Q: The target is a Thioesterase superfamily protein from Euryarchaeota archaeon, possibly one domain of it, and the binder is a nanobody. Both chains are numbered sequentially from their first residue.
Target sequence: MRLDHDLVSSVLKTDGFLRSFKLLGSTIKHDSVQIVIELTDNLLRVGSIMNGGAIATIIDFAGGLAVMNDESVLNEVTTNLSIQYISPVSKGPVTVDAKVLKRGKTISFVQIDIHDADHVLCATALGTWFIFR
Starting nanobody sequence: QVQLQESGGGLVQAGGSLRLSCAASGTTSDDYWNGWYRQAPGKQREWVAGIDASGNTFYADFVKGRFTISRDNAKNTVFLQMNSLKPEDTAVYYCNRKEFPPYSSGPPWGKGTQVTVSS

Folding the sequences together gives this model.
């Protein structure tokens, strides 16, 4: 699939779970995807920081986008995510950067980083995706 | 080191217009996202508008239709054209820049420019 901003926006709007994320922009390269989201109230946990589950969700989404930006890929499913929650996310805009480390025949490897409004690294993840061709 | 400078603020009567500028120095990259935020006294900073590296534009519901964000890559500058201004638009306006890749060697925010809308 060739990924572009309209497709990213469309997936967010049509997905019953992801449509709560407010997209502020995206940058798409061959092996990298950056999305920018607003930290809206519906993403906060008690204590007014971004819910850890919301962080995991947007990490999984961005990794999947990076994997899907390949014309030979029909679909993908997540097989593993390992997330380090380094610092609380309390200020938007939030930046999600997914970088493909390797495009395997069956498995792709992606690194995903989360930065807050002040460019502080708040989470980092490594993940694997199973590839359907 | 990337530096951001907002300008173009001022005092204007309700219904008037202003054009804000966010000039970036210390970079030649066109691969960036830029957003405008505002902060009124006693309130939290809130998002107003954004523009991404591909030129797609995004607006907060409260300003949609009145404001237009644009970019001039030759001048390394992002603009916010504000029309039909209301007293509730009174705030300090800040710009924020996210580069791709996510390297930043400067402040994420500019110093701000005051917009005051009189009734």
């Amino acid at each position: 699939m060739r990924l572009d901003h309209d497709l990213v926006s469309s997936v967010l709007k049509t997905d019953g779970f992801l449509r709560s994320f407010k997209l502020l922009g995206s940058t798409i390269k061959h092996d990298s995807v950056q999305i920018v989201i607003e930290l809206t109230d519906n993403l906060l946990r008690v204590g007014s920081i971004m819910n850890g589950g919301a962080i995991a969700t947007i990490i999984d989404f961005a990794g999947g986008l990076a994997v899907m930006n390949d014309e030979s890929v029909l679909n993908e499913v997540t097989t593993n995510l390992s997330i380090q929650y380094i610092s609380p996310v309390s200020k938007g805009p939030v930046t999600v950067d997914a970088k493909v480390l390797k495009r395997g025949k069956t498995i792709s490897f992606v690194q995903i980083d989360i930065h807050d409004a002040d460019h502080v690294l708040c989470a980092t993840a490594l993940g694997t995706w199973f590839i359907f061709r | 080191q990337v530096q951001l400078q907002e300008s173009g603020g001022g005092l204007v009567q309700a219904g008037g217009s202003l054009r804000l500028s966010c000039a970036a120095s210390g970079t030649t990259s066109d691969d960036y996202w830029n957003g405008w935020y505002r902060q009124a006294p006693g309130k939290q900073r809130e998002w107003v508008a954004g523009i991404d590296a591909s030129g797609n534009t995004f607006y907060a519901d409260f300003v949609k239709g009145r404001f237009t964000i644009s970019r001039d890559n030759a001048k390394n500058t992002v603009f916010l054209q504000m029309n039909s201004l209301k007293p509730e638009d009174t705030a300090v306006y800040y710009c924020n820049r996210k580069e791709f890749p996510p390297y930043s060697s400067g402040p994420p925010w500019g110093k701000g420019t005051q917009v005051t809308v009189s009734s």

A: The structures and the binding outcomes discussed here are all computed, not measured, so experiments could tell a different story.

Q: The first trial joins F58L + F100E. F58 is in the binder's CDR2 and F100 in its CDR3. Does this pair make the nanobody a better binder?

A: No, a worse one, by prediction, so the starting sequence remains the working design. F58 packs against the target's H5, L24 and G25; L58 keeps L24 and adds L23 but loses the other two. F100 lies across the target's T27, K29, S32 and Q34. E100 gains a salt bridge with K29, yet gives up packing on the other three. Probably one new charge pair doesn't repay the lost aromatic surface, though the two changes can't be separated here.

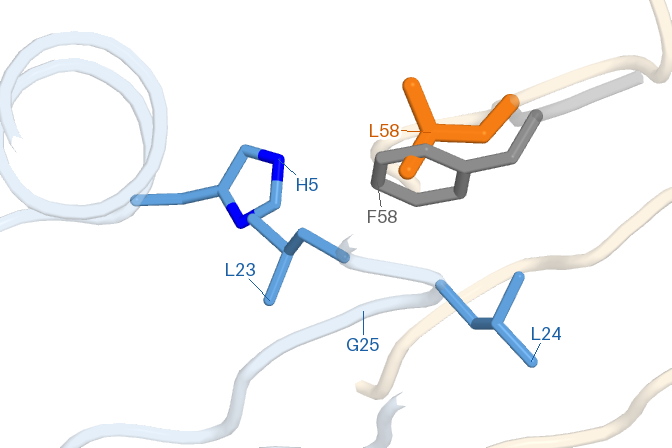
F58→L in the first trial, with the old side chain gray, the new one orange, and the target's H5, L23, L24 and G25 blue. Dashes in these pictures mark polar contacts in a single prediction; a bond that most other predictions lack is treated as absent in the text.

Q: Next is P108L, late in CDR3, where P108 packs on the target's D118 and H119. Is the result predicted to be a better or a worse binder?

A: A worse binder, in the predictions, and the working design stays as it was. L108 still packs on D118 and H119, so the direct contact survives. The differences are nearby: R97 loses its backbone hydrogen bond to H119 and K98 no longer packs there, while Y103 gains a backbone bond to the same residue. Proline is stiffer than leucine, so the change may let this part of the loop shift.

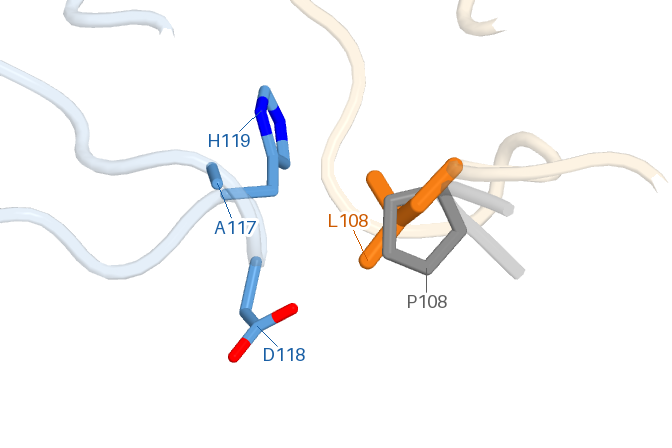
P108→L beside the target's A117, D118 and H119.

Q: K98 is in the middle of CDR3. It packs on the target's P93 and H119 and hydrogen-bonds to T95 and to the backbone of D116. What is the expected binding outcome of K98H?

A: Probably improved binding, so H98 enters the working design. The histidine gives up both hydrogen bonds but packs on P93, T95, A117 and H119, a broader set than the lysine covered. A plausible reason is that a flat aromatic ring suits this patch better than a long, flexible charged chain.

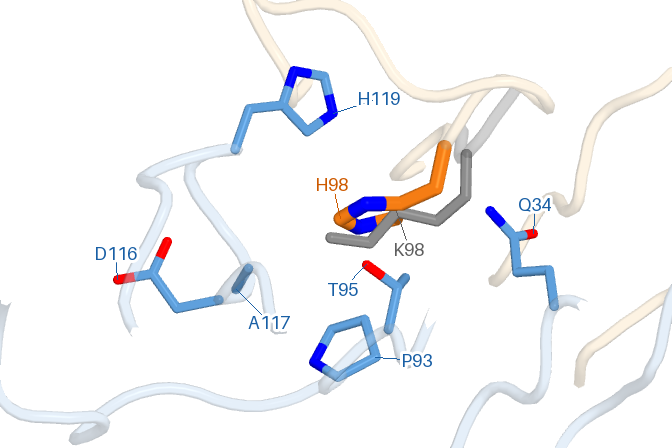
K98→H among the target's Q34, P93, T95, D116, A117 and H119.

Q: Starting from that H98 design, the fourth trial combines H98R + F100P. Does it make a better binder?

A: No, a far worse one, as modelled; H98 and F100 both stay. R98 bonds to T95 and to the backbone of D116 and A117, and still packs on T95, A117 and H119. At the other position, P100 has only slight contact with the target, where F100 packed on T27, K29, S32, V33 and Q34. The loss of that aromatic packing is the likelier cause, but the pair doesn't show how much the arginine contributes.

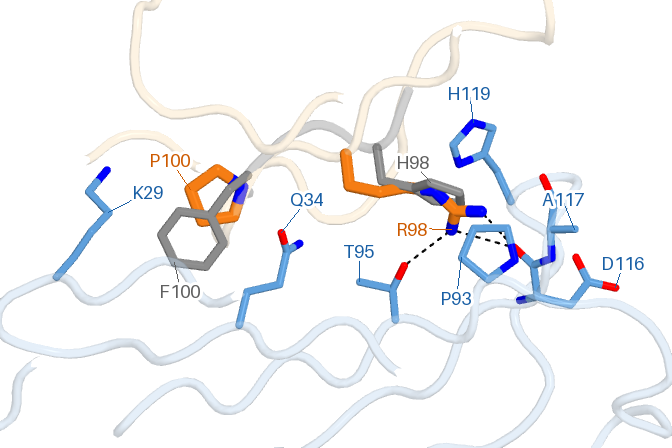
H98→R and F100→P with the target's K29, Q34, P93, T95, D116, A117 and H119.

Q: Trial five returns to two earlier positions with F58W + P108N. In the working design, F58 packs on the target's H5, L23, L24 and G25. Is this pair expected to give a better or a worse binder?

A: A much worse binder, according to the predictions, so neither change is kept. W58 holds on to H5, L24 and G25 but loses L23. N108 keeps H119 and loses D118, although P107 now packs there. Elsewhere, Y37's hydrogen bond to E38 disappears, as does D52's packing on G25. The bulkier tryptophan may fit less comfortably, but its own contacts look respectable and don't account for so large a drop.

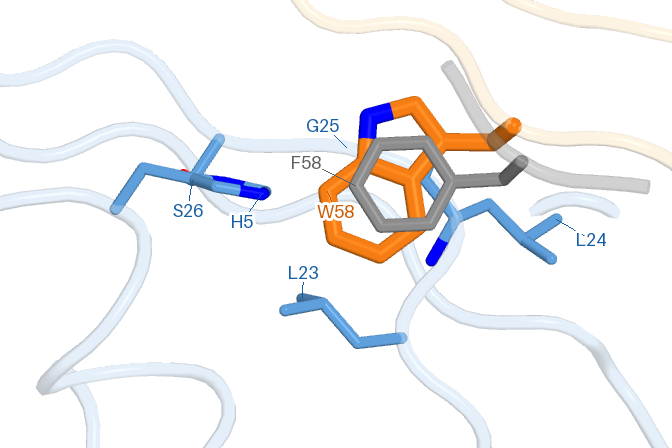
F58→W near the target's H5, L23, L24, G25 and S26.

Q: D31, in CDR1, forms a salt bridge with the target's K29, and F100 packs around that same lysine. What is the expected outcome of D31T + F100N?

A: Probably strongly diminished binding, and the working design is unchanged. The model can't place this version on the target with any confidence, so there are no new contacts to interpret. Threonine has no charge to pair with K29, and asparagine is small and polar where phenylalanine offered a broad nonpolar face. Either loss could matter; this trial doesn't divide the blame.

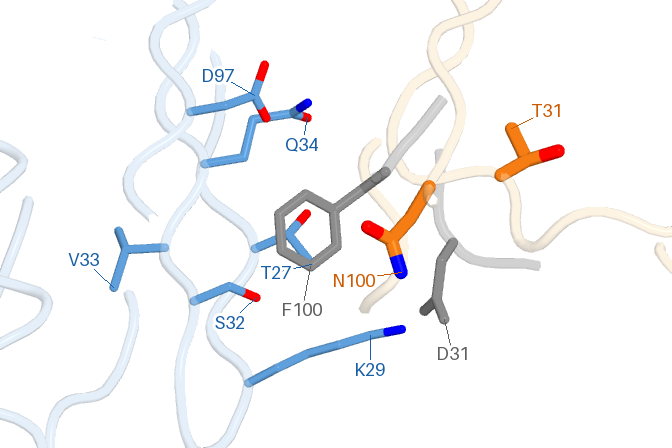
D31→T and F100→N with the target's T27, K29, S32, V33, Q34 and D97.

Q: The seventh trial puts arginine at 98 again, with a different partner: A53P + H98R. A53 is in CDR2 and packs on the target's T27. Does this make a better binder?

A: No, it is predicted to be far worse, so A53 and H98 remain. P53 still packs on T27. R98 bonds to T95 and to the backbone of D116, and packs on A117 and H119, but no longer on P93. That resembles what the original K98 did, which hints that a long positive chain is a poor match here. Still, arginine has now appeared only alongside another change, so the hint isn't proof.

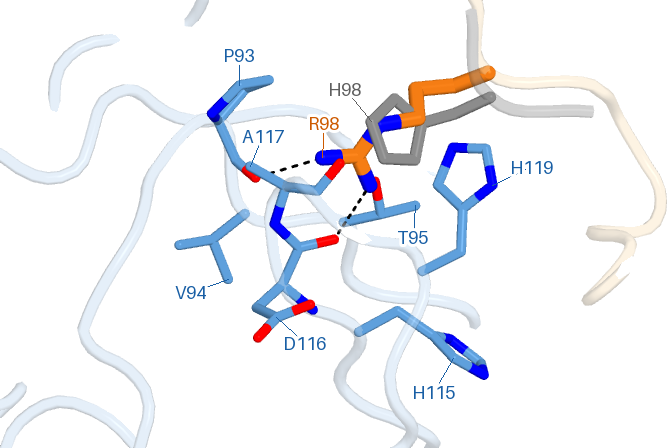
H98→R beside the target's P93, V94, T95, H115, D116, A117 and H119.

Q: Trial eight is E99Y + P102A, both in CDR3. E99 makes a backbone hydrogen bond to the target's Q34, and P102 packs on D97 and H115. Better or worse?

A: A better binder, by prediction, and both changes join the working design. Y99 keeps the backbone bond to Q34. A102 still packs on H115 and now makes a backbone hydrogen bond to D97, which proline could not donate because its backbone nitrogen carries no hydrogen. H98 and P107 each gain a bond to H119 as well. The gain belongs to the pair, since neither change is tried alone.

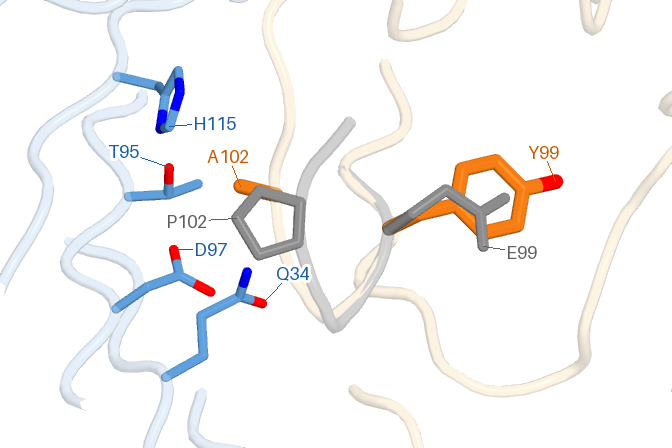
E99→Y and P102→A with the target's Q34, T95, D97 and H115.

Q: The working design now carries H98, Y99 and A102. W33, in CDR1, packs on the target's L24, V36 and P93 and hydrogen-bonds to the backbone of L24. What is the expected outcome of W33L + H98N?

A: Probably far weaker binding, so W33 and H98 stay. The model again finds no placement it trusts, leaving no contacts to compare. Leucine can't form the side-chain hydrogen bond that tryptophan makes, and it has less surface to pack. Asparagine also lacks histidine's ring. Losing both aromatic groups is a reasonable explanation, without showing which matters more.

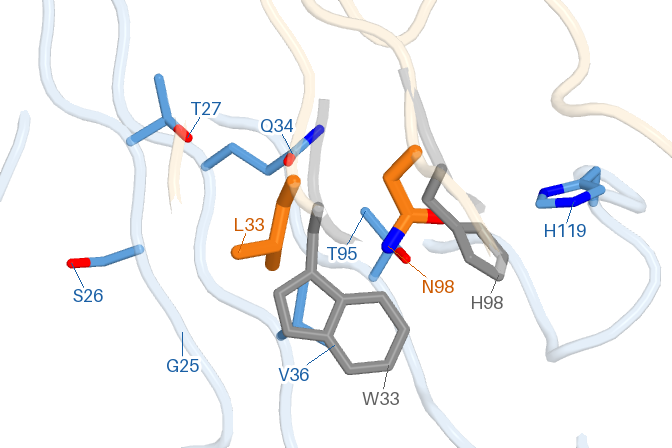
W33→L and H98→N with the target's G25, S26, T27, Q34, V36, T95 and H119.

Q: Y99 and P107 both touch the target through their backbones, Y99 at Q34 and P107 at H119. Does Y99I + P107M make a better binder?

A: No, the prediction is a far worse one, and the working design holds. I99 and M107 are left with only faint contact at Q34 and H119, and both backbone hydrogen bonds are gone. A102 also loses its backbone bond to D97. New bonds from N96 to H119 and from H98 to T95 don't appear to compensate. The likely problem is that the loop no longer holds its backbone against the target.

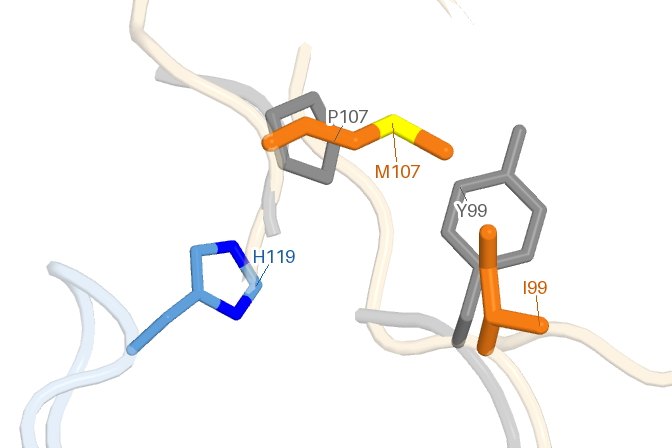
Y99→I and P107→M near the target's H119.

Q: Trial eleven keeps both positions aromatic: H98F + F100Y. H98 currently packs on the target's T95, A117 and H119 and bonds to H119. Better or worse?

A: Worse, in the modelled ranking, so neither change is carried forward. The contacts alone wouldn't suggest it: F98 packs more widely, reaching V36, P93 and D116 too, and Y100 adds a hydrogen bond to S32 while losing V33. What F98 can't supply is the polar side-chain bond that H98 makes to H119. That may be part of the cost, but the pair leaves it uncertain.

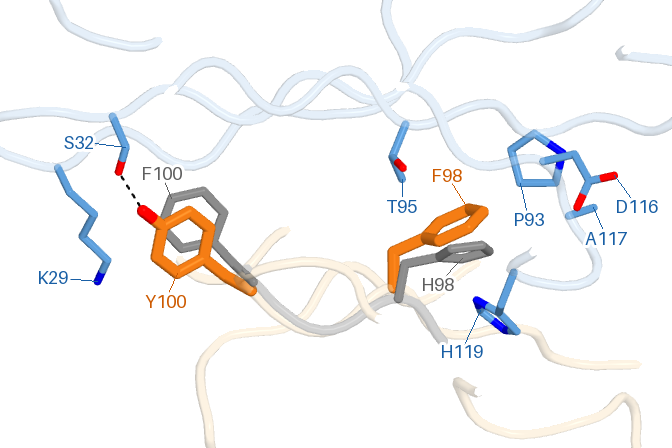
H98→F and F100→Y with the target's K29, S32, P93, T95, D116, A117 and H119.

Q: R97 is in CDR3 and meets the target through a backbone hydrogen bond to H119. What is the expected outcome of R97S alone?

A: Probably far weaker binding, so R97 stays. The contacts don't explain why. S97 makes the same backbone bond, and D52, A53 and F58 even gain packing on G25, T27 and L23. The arginine side chain evidently matters to the prediction in some way that these contacts don't reveal.

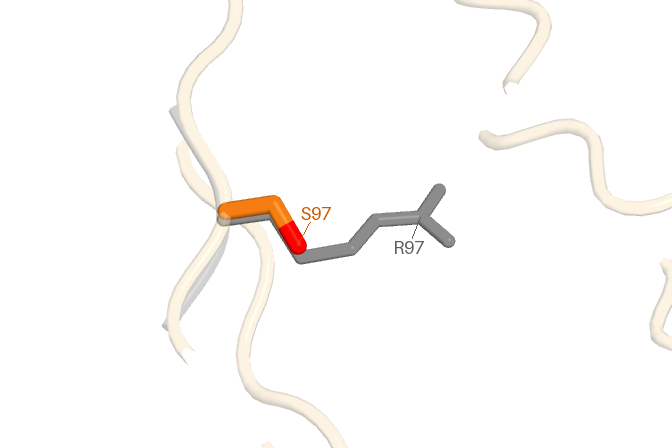
R97→S, with no target residue close enough to be drawn.

Q: Trial thirteen tests F100N by itself. Does it make a better binder?

A: No, a far worse one, as predicted, and F100 is retained. As in the earlier pairing with D31T, the model has no trustworthy placement for the complex. This time nothing else has changed, so losing the phenylalanine is enough to cause the collapse. A small polar side chain probably can't replace its packing on T27, K29, S32, V33 and Q34.

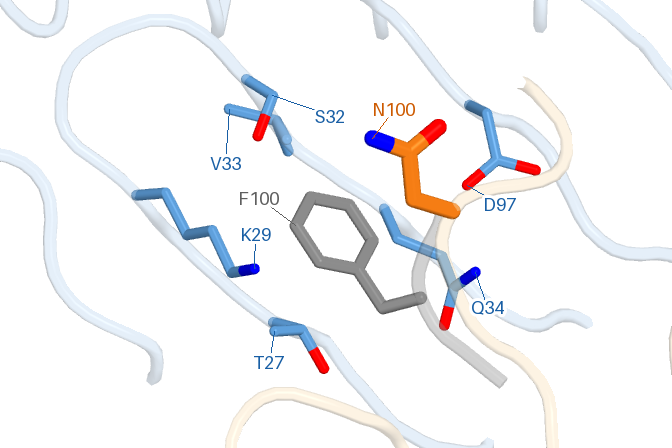
F100→N with the target's T27, K29, S32, V33, Q34 and D97.

Q: D31 also gets a trial of its own, D31Y. Is that predicted to be a better or a worse binder?

A: A worse binder, by prediction, and D31 remains. Y31 packs on K29, but the salt bridge is gone. Small packing gains by A53 on T27 and F58 on L23 don't rescue it. The simplest inference is that the target's positive lysine prefers a negative partner to a neutral ring.

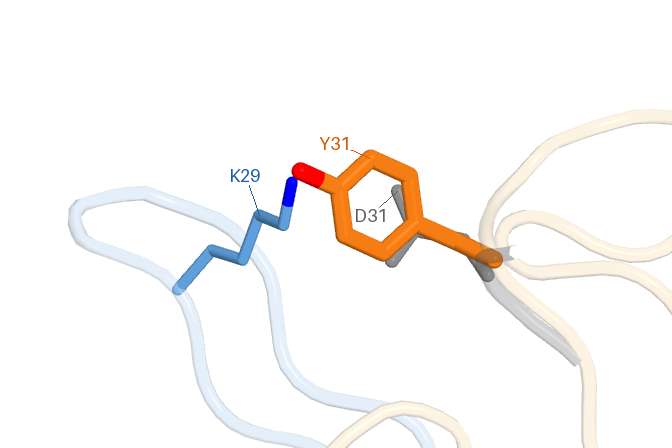
D31→Y beside the target's K29.

Q: The fifteenth trial is F58H + Y103S. F58 packs on the target's H5, L24 and G25, while Y103, in CDR3, only grazes H115 and H119. What is the expected outcome?

A: Probably improved binding, and both changes enter the working design. H58 keeps H5 and L24 but drops G25, which D52 now covers. S103 touches H115 and H119 as lightly as the tyrosine did. Histidine is smaller and more polar than phenylalanine, which may suit the edge beside H5, but the contacts barely change and the two effects can't be separated.

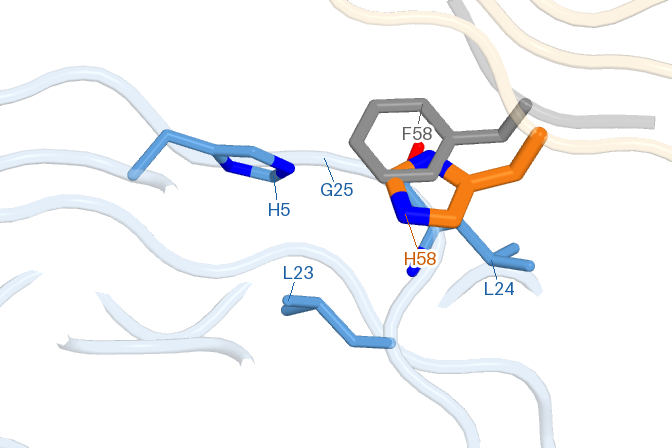
F58→H near the target's H5, L23, L24 and G25.

Q: That was the last trial. Which design is the overall best?

A: The one just reached. It differs from the start by F58H, K98H, E99Y, P102A and Y103S, and is predicted to bind far better than the starting nanobody, with a confidently modelled interface.
Final nanobody sequence: QVQLQESGGGLVQAGGSLRLSCAASGTTSDDYWNGWYRQAPGKQREWVAGIDASGNTHYADFVKGRFTISRDNAKNTVFLQMNSLKPEDTAVYYCNRHYFPASSSGPPWGKGTQVTVSS

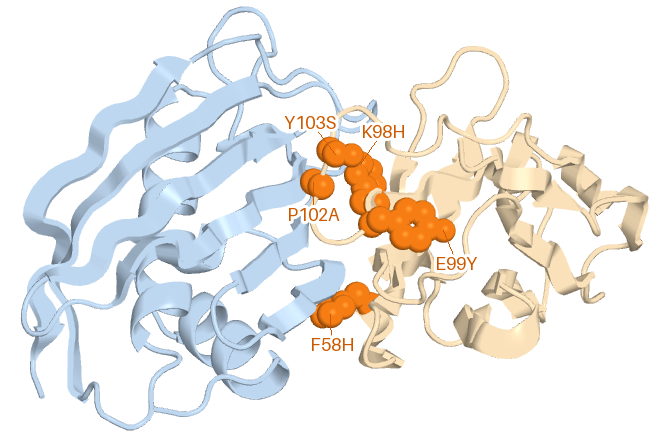
The whole final complex, with the target pale blue, the binder pale orange, and the side chains that differ from the start shown as orange spheres.

Q: What, then, does this target want from a binder?

A: The predictions favor a large aromatic side chain at 100, laid over the target's T27, K29, S32 and Q34. Asparagine fails there on its own, and glutamate, proline and tyrosine all come with losses in paired trials. Position 31 needs a negative charge facing K29; a tyrosine that merely packs there is predicted to be worse.

At 98, histidine suits the patch formed by P93, T95, A117 and H119, combining a ring with a polar group. It beats lysine directly. Arginine, asparagine and phenylalanine are best avoided, with some doubt, because each was tried only with a partner. W33 is worth keeping for its packing and its bond to L24, though the evidence against leucine is also from a pair.

Along the rest of CDR3, the favored loop keeps backbone hydrogen bonds from Y99 to Q34, A102 to D97 and P107 to H119. Tyrosine at 99 and alanine at 102 are supported together, while isoleucine at 99 and methionine at 107 fail together. Keep P108 rather than leucine, and keep R97 even though its contacts don't show why.

At 58, histidine is favored near H5 and L24, in company with serine at 103; leucine and tryptophan did poorly in their own pairs. Above all, a new contact isn't automatically a gain: several changes here add a bond or more packing and are still predicted to bind worse.